An arginine bordering a helical patch of leucines marked the site addressed on the target, a response regulator from Actinomycetes, of which the sequence may cover only one domain. The binder was a nanobody. All structures and changes in binding were computed predictions, and none came from experiment.

Target sequence: MTATPGRRLRIIIADDQASVRQGLELLLGALPDFDVVAAAADGRQAVDQVAEHHPDAILLDLHMPVMDGVEATRILTAEHPEVAIVVLTTYFDDASVLDALRGGARSYLTKDADRKDIAHALRAAADGLAVFDPRVHAALLSA

Starting nanobody: QVQLQESGGGLVQAGGSLRLSCAASGNSISRYIMGWYRQAPGKEREFVAAITSDGTAYYADSVKGRFTISRDNAKNTVYLQMNSLKPEDTAVYYCASLLGGYWGQGTQVTVSS

Structure prediction before any mutation:
């Protein structure tokens, strides 16, 4: 019996570095249950692409030009509350992670994430669940 | 923190080979998705290859079949074997974590026609 329906998880990748976007598109696109439907180079593009494509989730870098990921998170939460937001952080103690979580982001990934970690976070977020790194969670509680 | 240092670049004739190395220090890179990126003059930096923590490799179409990324976690090092080099492969090559948290300084590869 096949356990998987034919539907793929539709995601958007937003990161200001073209090389990072290209690599992530390749890695996630190789997974049979993922469909990278668009990519964005800044927070404004991220908001526009979500409105156009209606993804299940967005992998959103916090530090982007034009509109950063914190501001993009607030807009997306207000205008597209059904879209799960998973933020990317360089460090678990980044204050912008806390701001994004307060703004509506479902969860986050750190720079040591592997493909399995990225895929797990996106799947869980689309299902309405959060995946927490204990170090970031502890920082949230002590703030 | 992780510091990355590339080596092995140089001048090579078209059709030749080079092997780039990326030595990491300060902390282990064994959990990271590591990659190679390149930037030709006047162009944006572009993805070349990536390798997951368990050793699965991914390649840009332009290098597939010619380049091989590998890692040796015991040596905290990532490699890029570049075969059948073409003049359009001329660029500064960077070792980096895929999510962009750590970048090396780059090593020049020049392929003469």
């Amino acid at each position: 019996m096949t356990a998987t329906p034919g539907r793929r998880l539709r995601i958007i990748i937003a990161d200001d570095q073209a090389s990072v976007r290209q690599g992530l598109e390749l890695l996630l696109g190789a997974l049979p249950d993922f469909d990278v439907v668009a990519a964005a180079a800044d927070g404004r593009q991220a908001v526009d692409q979500v409105a156009e494509h209606h993804p299940d989730a967005i992998l959103l870098d916090l530090h982007m030009p034009v509109m950063d990921g914190v501001e993009a998170t607030r807009i997306l939460t207000a205008e597209h509350p059904e879209v799960a937001i998973v933020v990317l952080t360089t460090y678990f103690d980044d204050a912008s992670v806390l701001d994004a979580l307060r703004g509506g982001a479902r969860s986050y990934l750190t720079k040591d994430a592997d493909r399995k970690d990225i895929a797990h976070a996106l799947r869980a977020a689309a299902d309405g669940l959060a995946v927490f790194d204990p170090r970031v969670h502890a920082a949230l509680l002590s703030a | 923190q992780v510091q990355l240092q590339e080596s092995g670049g140089g001048l090579v004739q078209a059709g030749g080979s080079l092997r780039l190395s990326c030595a990491a220090s300060g902390n282990s890179i064994s959990r990271y998705i590591m990659g190679w990126y390149r930037q030709a003059p006047g162009k944006e930096r572009e993805f070349v290859a990536a390798i997951t923590s368990d050793g699965t490799a991914y390649y840009a179409d332009s290098v597939k079949g010619r380049f091989t990324i590998s890692r040796d976690n015991a040596k905290n090092t990532v490699y890029l074997q570049m075969n059948s080099l073409k003049p359009e492969d001329t660029a500064v090559y960077y070792c980096a974590s895929l999510l962009g948290g750590y970048w090396g300084q780059g090593t020049q590869v020049t392929v003469s026609s």

Residues were numbered sequentially along each chain, not by an antibody scheme. In the starting model, binder Ile33, Phe47, Tyr58, Leu98 and Leu99 covered the target helix bearing Gly23, Leu24, Leu26 and Leu27. Alongside, the binder's CDR loops met target Lys111, Asp112, Asp114 and Arg115. Each variant was made from, and compared with, the best design at that point, termed the reference.

D54N, in CDR2, scored level with the starting design and was not kept. Aspartate and asparagine both only grazed target Asp114, so removing a negative charge at this distance probably relieved little repulsion.

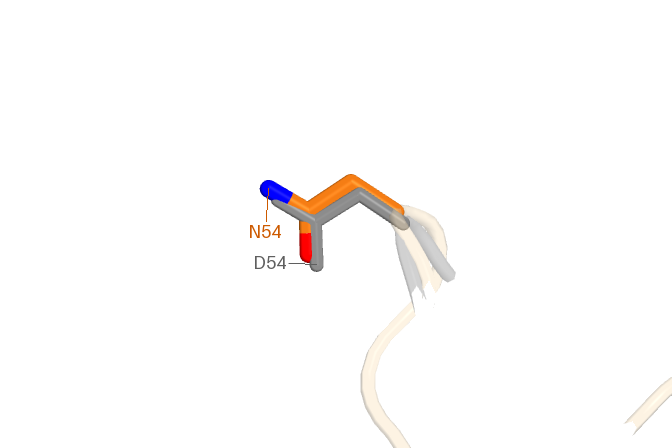
D54N, with no target residue near enough to be drawn; close-ups show the old side chain in gray, the new one in orange and target residues in blue. Dashes in these pictures mark polar contacts in a single prediction; a bond that most other predictions lack is treated as absent in the text.

The CDR3 substitution L99K scored far below the reference. Leu99 had rested against target Leu24 and Lys111, whereas the lysine variant could not be placed reliably on the target. A positive charge was presumably ill suited to a partly nonpolar spot beside another lysine.

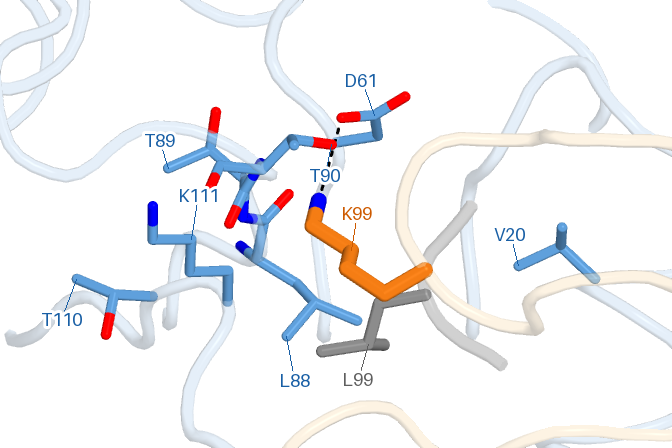
L99K, shown with target residues including Val20, Asp61, Leu88 and Lys111.

A variant combining D54S in CDR2 with Y102R in CDR3 scored below the reference, and its binding mode was uncertain. Binder Asp54 had only brushed target Asp114, and binder Tyr102 had no consistent partner. These contacts did not explain the decline, which could not be assigned to either substitution.

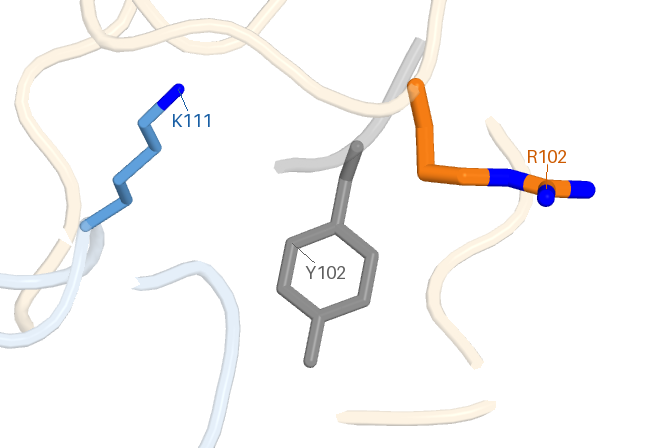
Y102R, shown with target Lys111.

With R31N, in CDR1, the design scored about the same, and the reference stood. Both arginine and asparagine made only glancing contact with target Asp112 and Asp114, suggesting that the positive charge had drawn little benefit from these acidic neighbours.

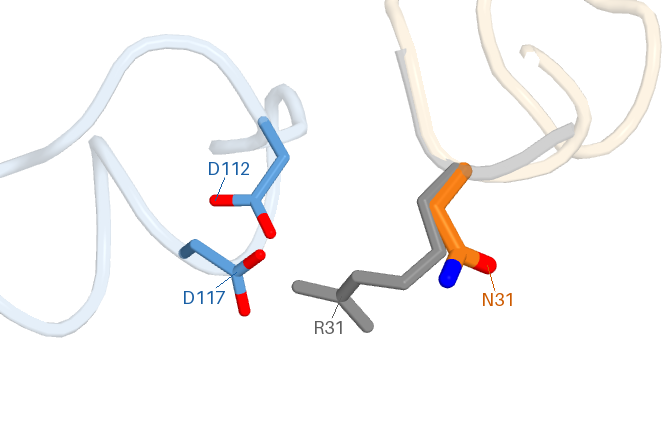
R31N, shown with target Asp112 and Asp117.

T52D, in CDR2, scored above the reference and was carried forward. Thr52 had lain at the fringe of target Leu27, Asp114 and Arg115, while the aspartate formed a salt bridge with Arg115. It also came near the like charge of target Asp114, but the attraction apparently outweighed that repulsion.

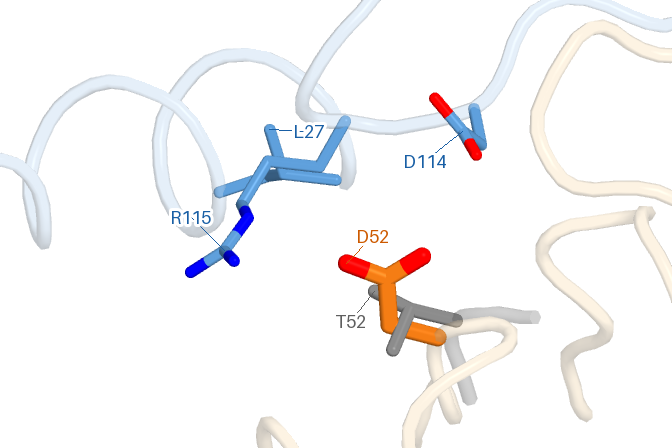
T52D, shown with target Leu27, Asp114 and Arg115.

On this background, R31H scored on a par with the reference and was set aside. Binder Arg31 had by now acquired a salt bridge to target Asp117, whereas histidine merely skirted target Asp112 and Asp114. The close approach of binder Asp52 to target Asp114 also disappeared. The two effects may have cancelled, or the bridge may have been worth little.

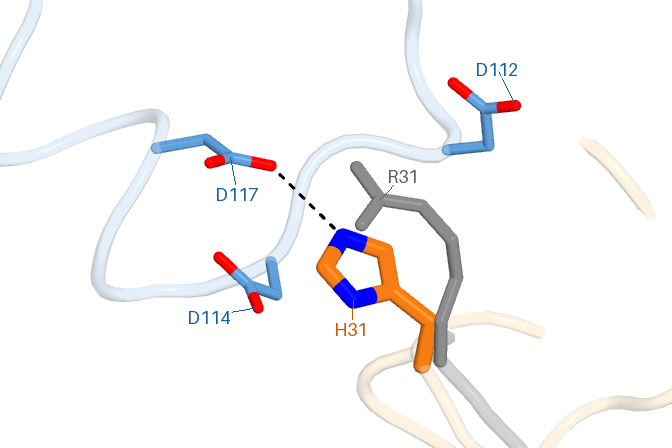
R31H, shown with target Asp112, Asp114 and Asp117.

The L99S variant scored far below the reference. The leucine had been nestled among target Leu24, Lys111, Ala113 and Ile118, and with serine no dependable arrangement of the complex emerged. A side chain so small and polar probably left this largely nonpolar recess unfilled.

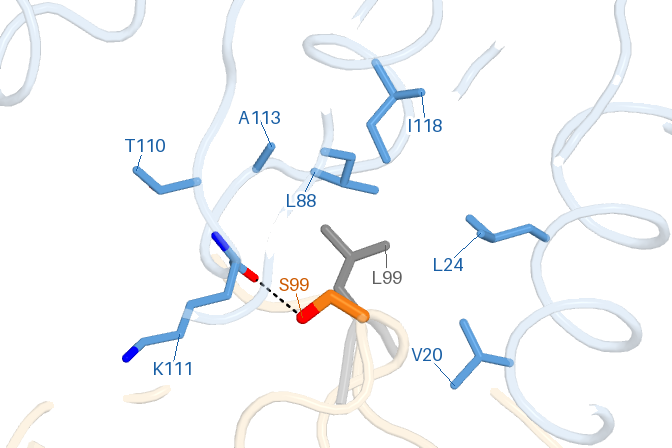
L99S, shown with target residues including Leu24, Lys111, Ala113 and Ile118.

Together, the CDR2 substitutions D52Y and Y59R scored far below the reference and left the binder's placement unresolved. Tyrosine could not reproduce the salt bridge from binder Asp52 to target Arg115, while binder Tyr59 had made only marginal contact with target Leu26. Lost charge and added bulk at position 52 offered a plausible cause, although the paired change did not isolate it.

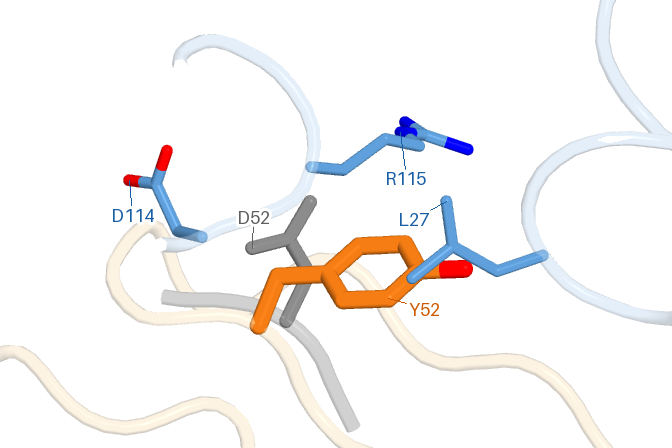
D52Y, shown with target Leu27, Asp114 and Arg115.

Pairing L98I with L99A in CDR3 gave a variant that scored below the reference. Ile98 kept the leucine's contact with target Gly23 but lost Leu27. Ala99 retained target Lys111 and no longer reached Leu24, Ala113 or Ile118. Nonpolar packing thus thinned at both positions, and either loss could have contributed.

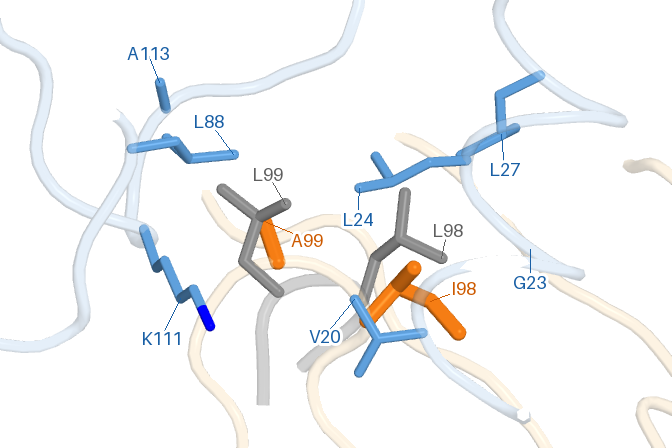
L98I and L99A, shown with target residues including Gly23, Leu24, Leu27 and Lys111.

T56I, in CDR2, scored much like the reference and was not adopted. The threonine had no stable contact with the target, and isoleucine only just reached target Arg115, so the added hydrophobic surface seemed to find little to cover.

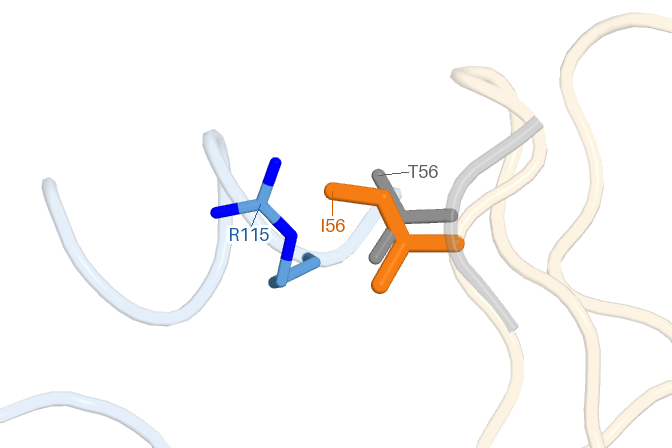
T56I, shown with target Arg115.

The combination of Y58F and L99T scored level with the reference, which was retained. Phe58 lost the tyrosine's hydrogen bond to target Arg115 but lay against that residue, as well as Leu26, Leu27 and Ala30. Thr99 gave up target Leu24, Ala113 and Ile118, sat against Leu88 and Lys111, and hydrogen-bonded to the Lys111 backbone. Its methyl group and hydroxyl together may have compensated in a way that serine could not, though help from Y58F was not excluded.

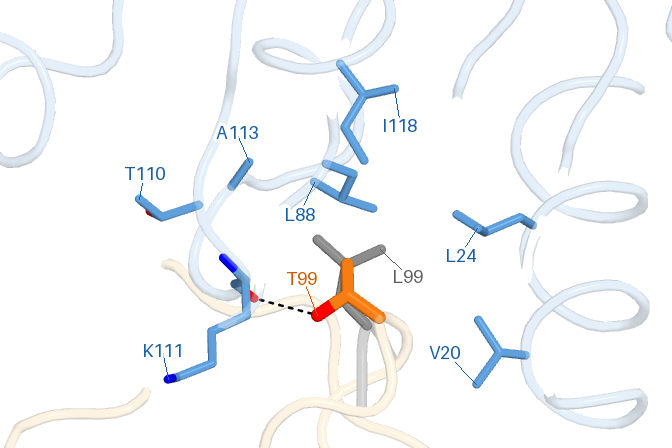
L99T, shown with target residues including Leu24, Leu88, Lys111 and Ile118.

When Y32F in CDR1 was combined with L99I, the variant scored about the same and was not taken further. Phenylalanine leaned on target Asp112 just as tyrosine had. Ile99 preserved the contacts with target Lys111 and Ile118 and traded Leu24 and Ala113 for Leu88, consistent with a recess that could accept a differently branched side chain of the same size.

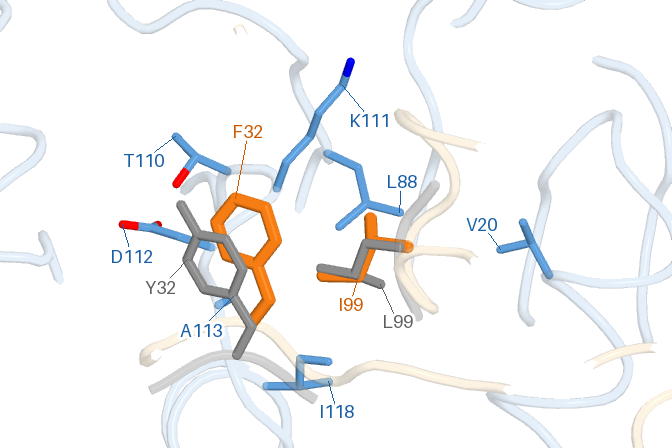
Y32F and L99I, shown with target residues including Leu88, Lys111, Asp112 and Ile118.

G100Q, in CDR3, scored far above the reference and replaced it. Where glycine had scarcely met target Lys111, glutamine hydrogen-bonded to that residue's backbone, and the nanobody shifted on the target. Binder Leu98 gained backbone hydrogen bonds with target Ser19 and Val20, the latter joining the two main chains, and binder Asp52 settled against target Leu27. In exchange, binder Ile33 left target Asp114 and Arg115, and binder Tyr37 left Ser19. The predicted gain probably reflected this wider anchoring of CDR3 as well as the glutamine's own bond.

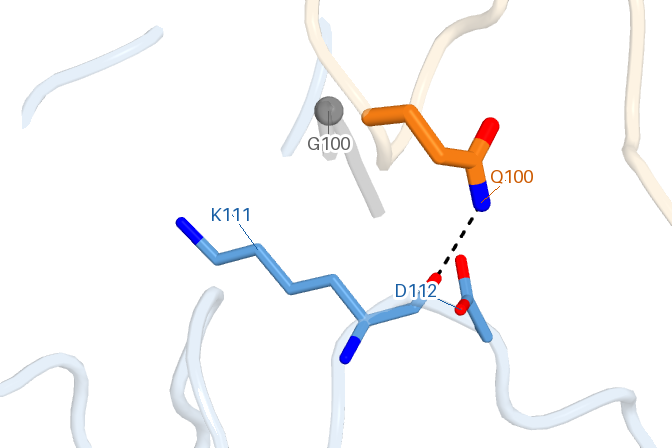
G100Q, shown with target Lys111 and Asp112.

Introduced into the design carrying T52D and G100Q, L98S scored below the reference. Leu98 had combined its bonds to target Ser19 and Val20 with packing against Gln22 and Gly23; serine contacted Gly23 and Leu27 and made neither bond. The binder moved again: its Ile33 returned to target Asp114 and Arg115 and its Arg31 paired with Asp112, but its Phe47 lost Gln22 and Leu26 and its Asp52 lost Leu27. The leucine side chain therefore seemed to help hold the backbone where it could form hydrogen bonds.

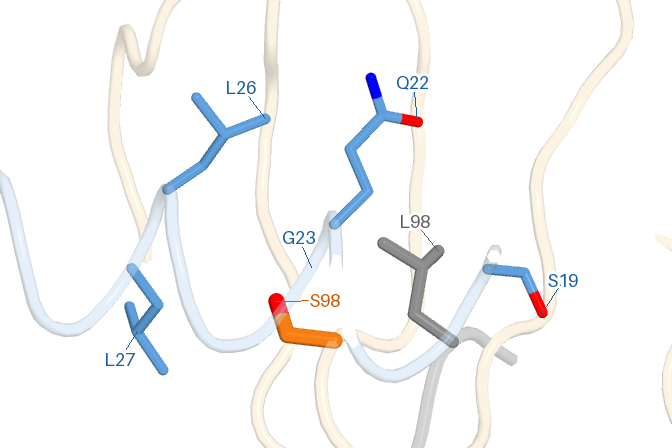
L98S, shown with target Ser19, Gln22, Gly23, Leu26 and Leu27.

D52N scored far below the reference. The aspartate had contacted target Leu27 and formed the salt bridge with Arg115, whereas asparagine only grazed Asp114 and Arg115. The main-chain bond between binder Leu98 and target Val20 was lost too. Because aspartate and asparagine are nearly the same size, this result pointed to the negative charge as the important property at position 52.

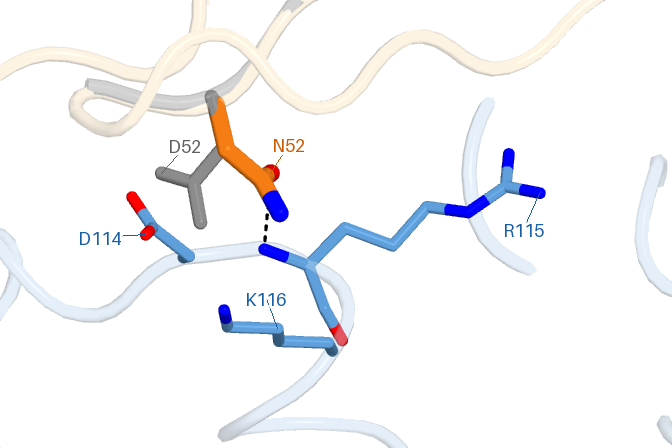
D52N, with the old binder laid onto the new pose, shown with target Asp114, Arg115 and Lys116.

With I33T in CDR1 and L99V in CDR3, the design scored far below the reference. Thr33 still met target Leu27, as isoleucine had. Leu99, however, had lain against target Val20, Gly23 and Leu24 in the shifted complex, and valine contacted Lys111 and Ile118 instead. Binder Phe47 lost target Gln22, binder Asp52 lost Leu27, and binder Asp54 switched its salt bridge from Arg115 to Lys116. New contacts from binder Ser53 to target Asp114 and from binder Gln100 to Lys111 evidently did not compensate. Poorer coverage of the helix was a likely cause, but the two substitutions were not separated.

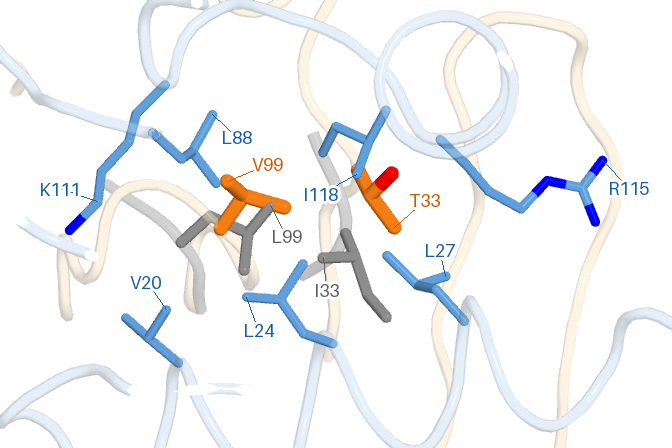
I33T and L99V, shown with target residues including Val20, Leu24, Leu27, Lys111 and Ile118.

The variant bearing Y32R and Y58W scored above the reference and took its place. Binder Tyr32 had been only loosely in touch with target Asp112, whereas arginine formed a salt bridge with it, and the adjacent binder Arg31 gained contact with target Asp114. Trp58 lay on target Leu26, as the tyrosine had. The new charge pair was the more visible change, but the larger ring might also have contributed.

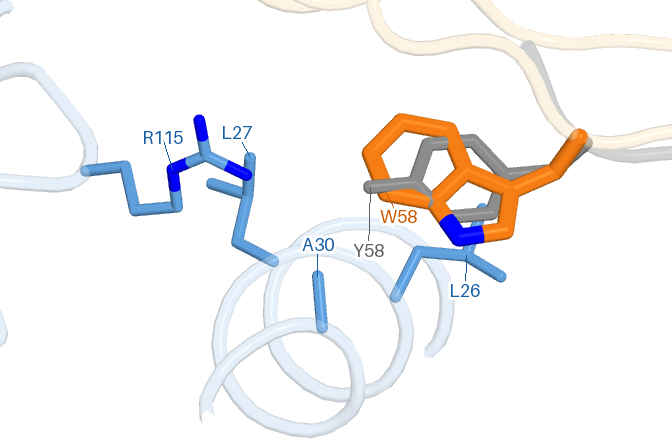
Y58W, shown with target Leu26, Leu27, Ala30 and Arg115.

This design, carrying Y32R, T52D, Y58W and G100Q, was the best overall. It scored far above the starting nanobody, and its interface was predicted with confidence.

Final nanobody: QVQLQESGGGLVQAGGSLRLSCAASGNSISRRIMGWYRQAPGKEREFVAAIDSDGTAWYADSVKGRFTISRDNAKNTVYLQMNSLKPEDTAVYYCASLLQGYWGQGTQVTVSS

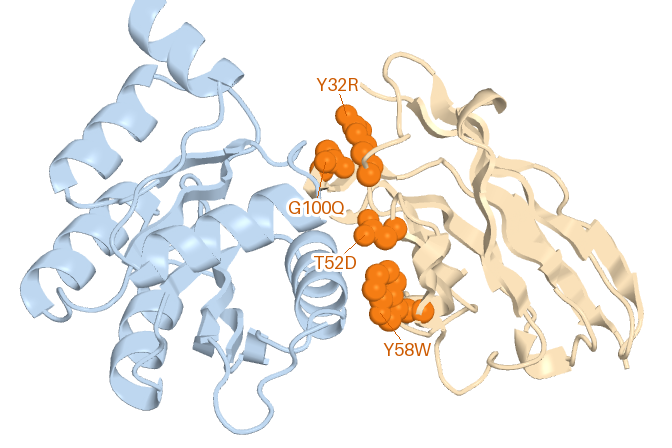
The whole final complex, with the target in pale blue, the binder in pale orange and the side chains that differ from the start as orange spheres.

Overall, the predictions favored a binder that covered the target's leucine-rich helix with nonpolar side chains and matched the charges beside it. The clearest preferences were aspartate at binder position 52, facing target Arg115, and glutamine at 100, reaching the backbone of target Lys111. Leucines at 98 and 99 seated CDR3 on the helix, supported by binder Ile33, Tyr37, Phe47 and an aromatic ring at 58. Arginine at 32, opposite target Asp112, was favored jointly with tryptophan at 58, while the single substitutions tried at 31, 54 and 56 made little difference.

The predictions argued against removing the charge at 52, placing serine at 98, or placing lysine or serine at 99. Threonine and isoleucine were tolerated at 99 in paired variants before the binder shifted, whereas alanine and valine appeared only in pairs that scored lower, leaving leucine as the best-supported choice there.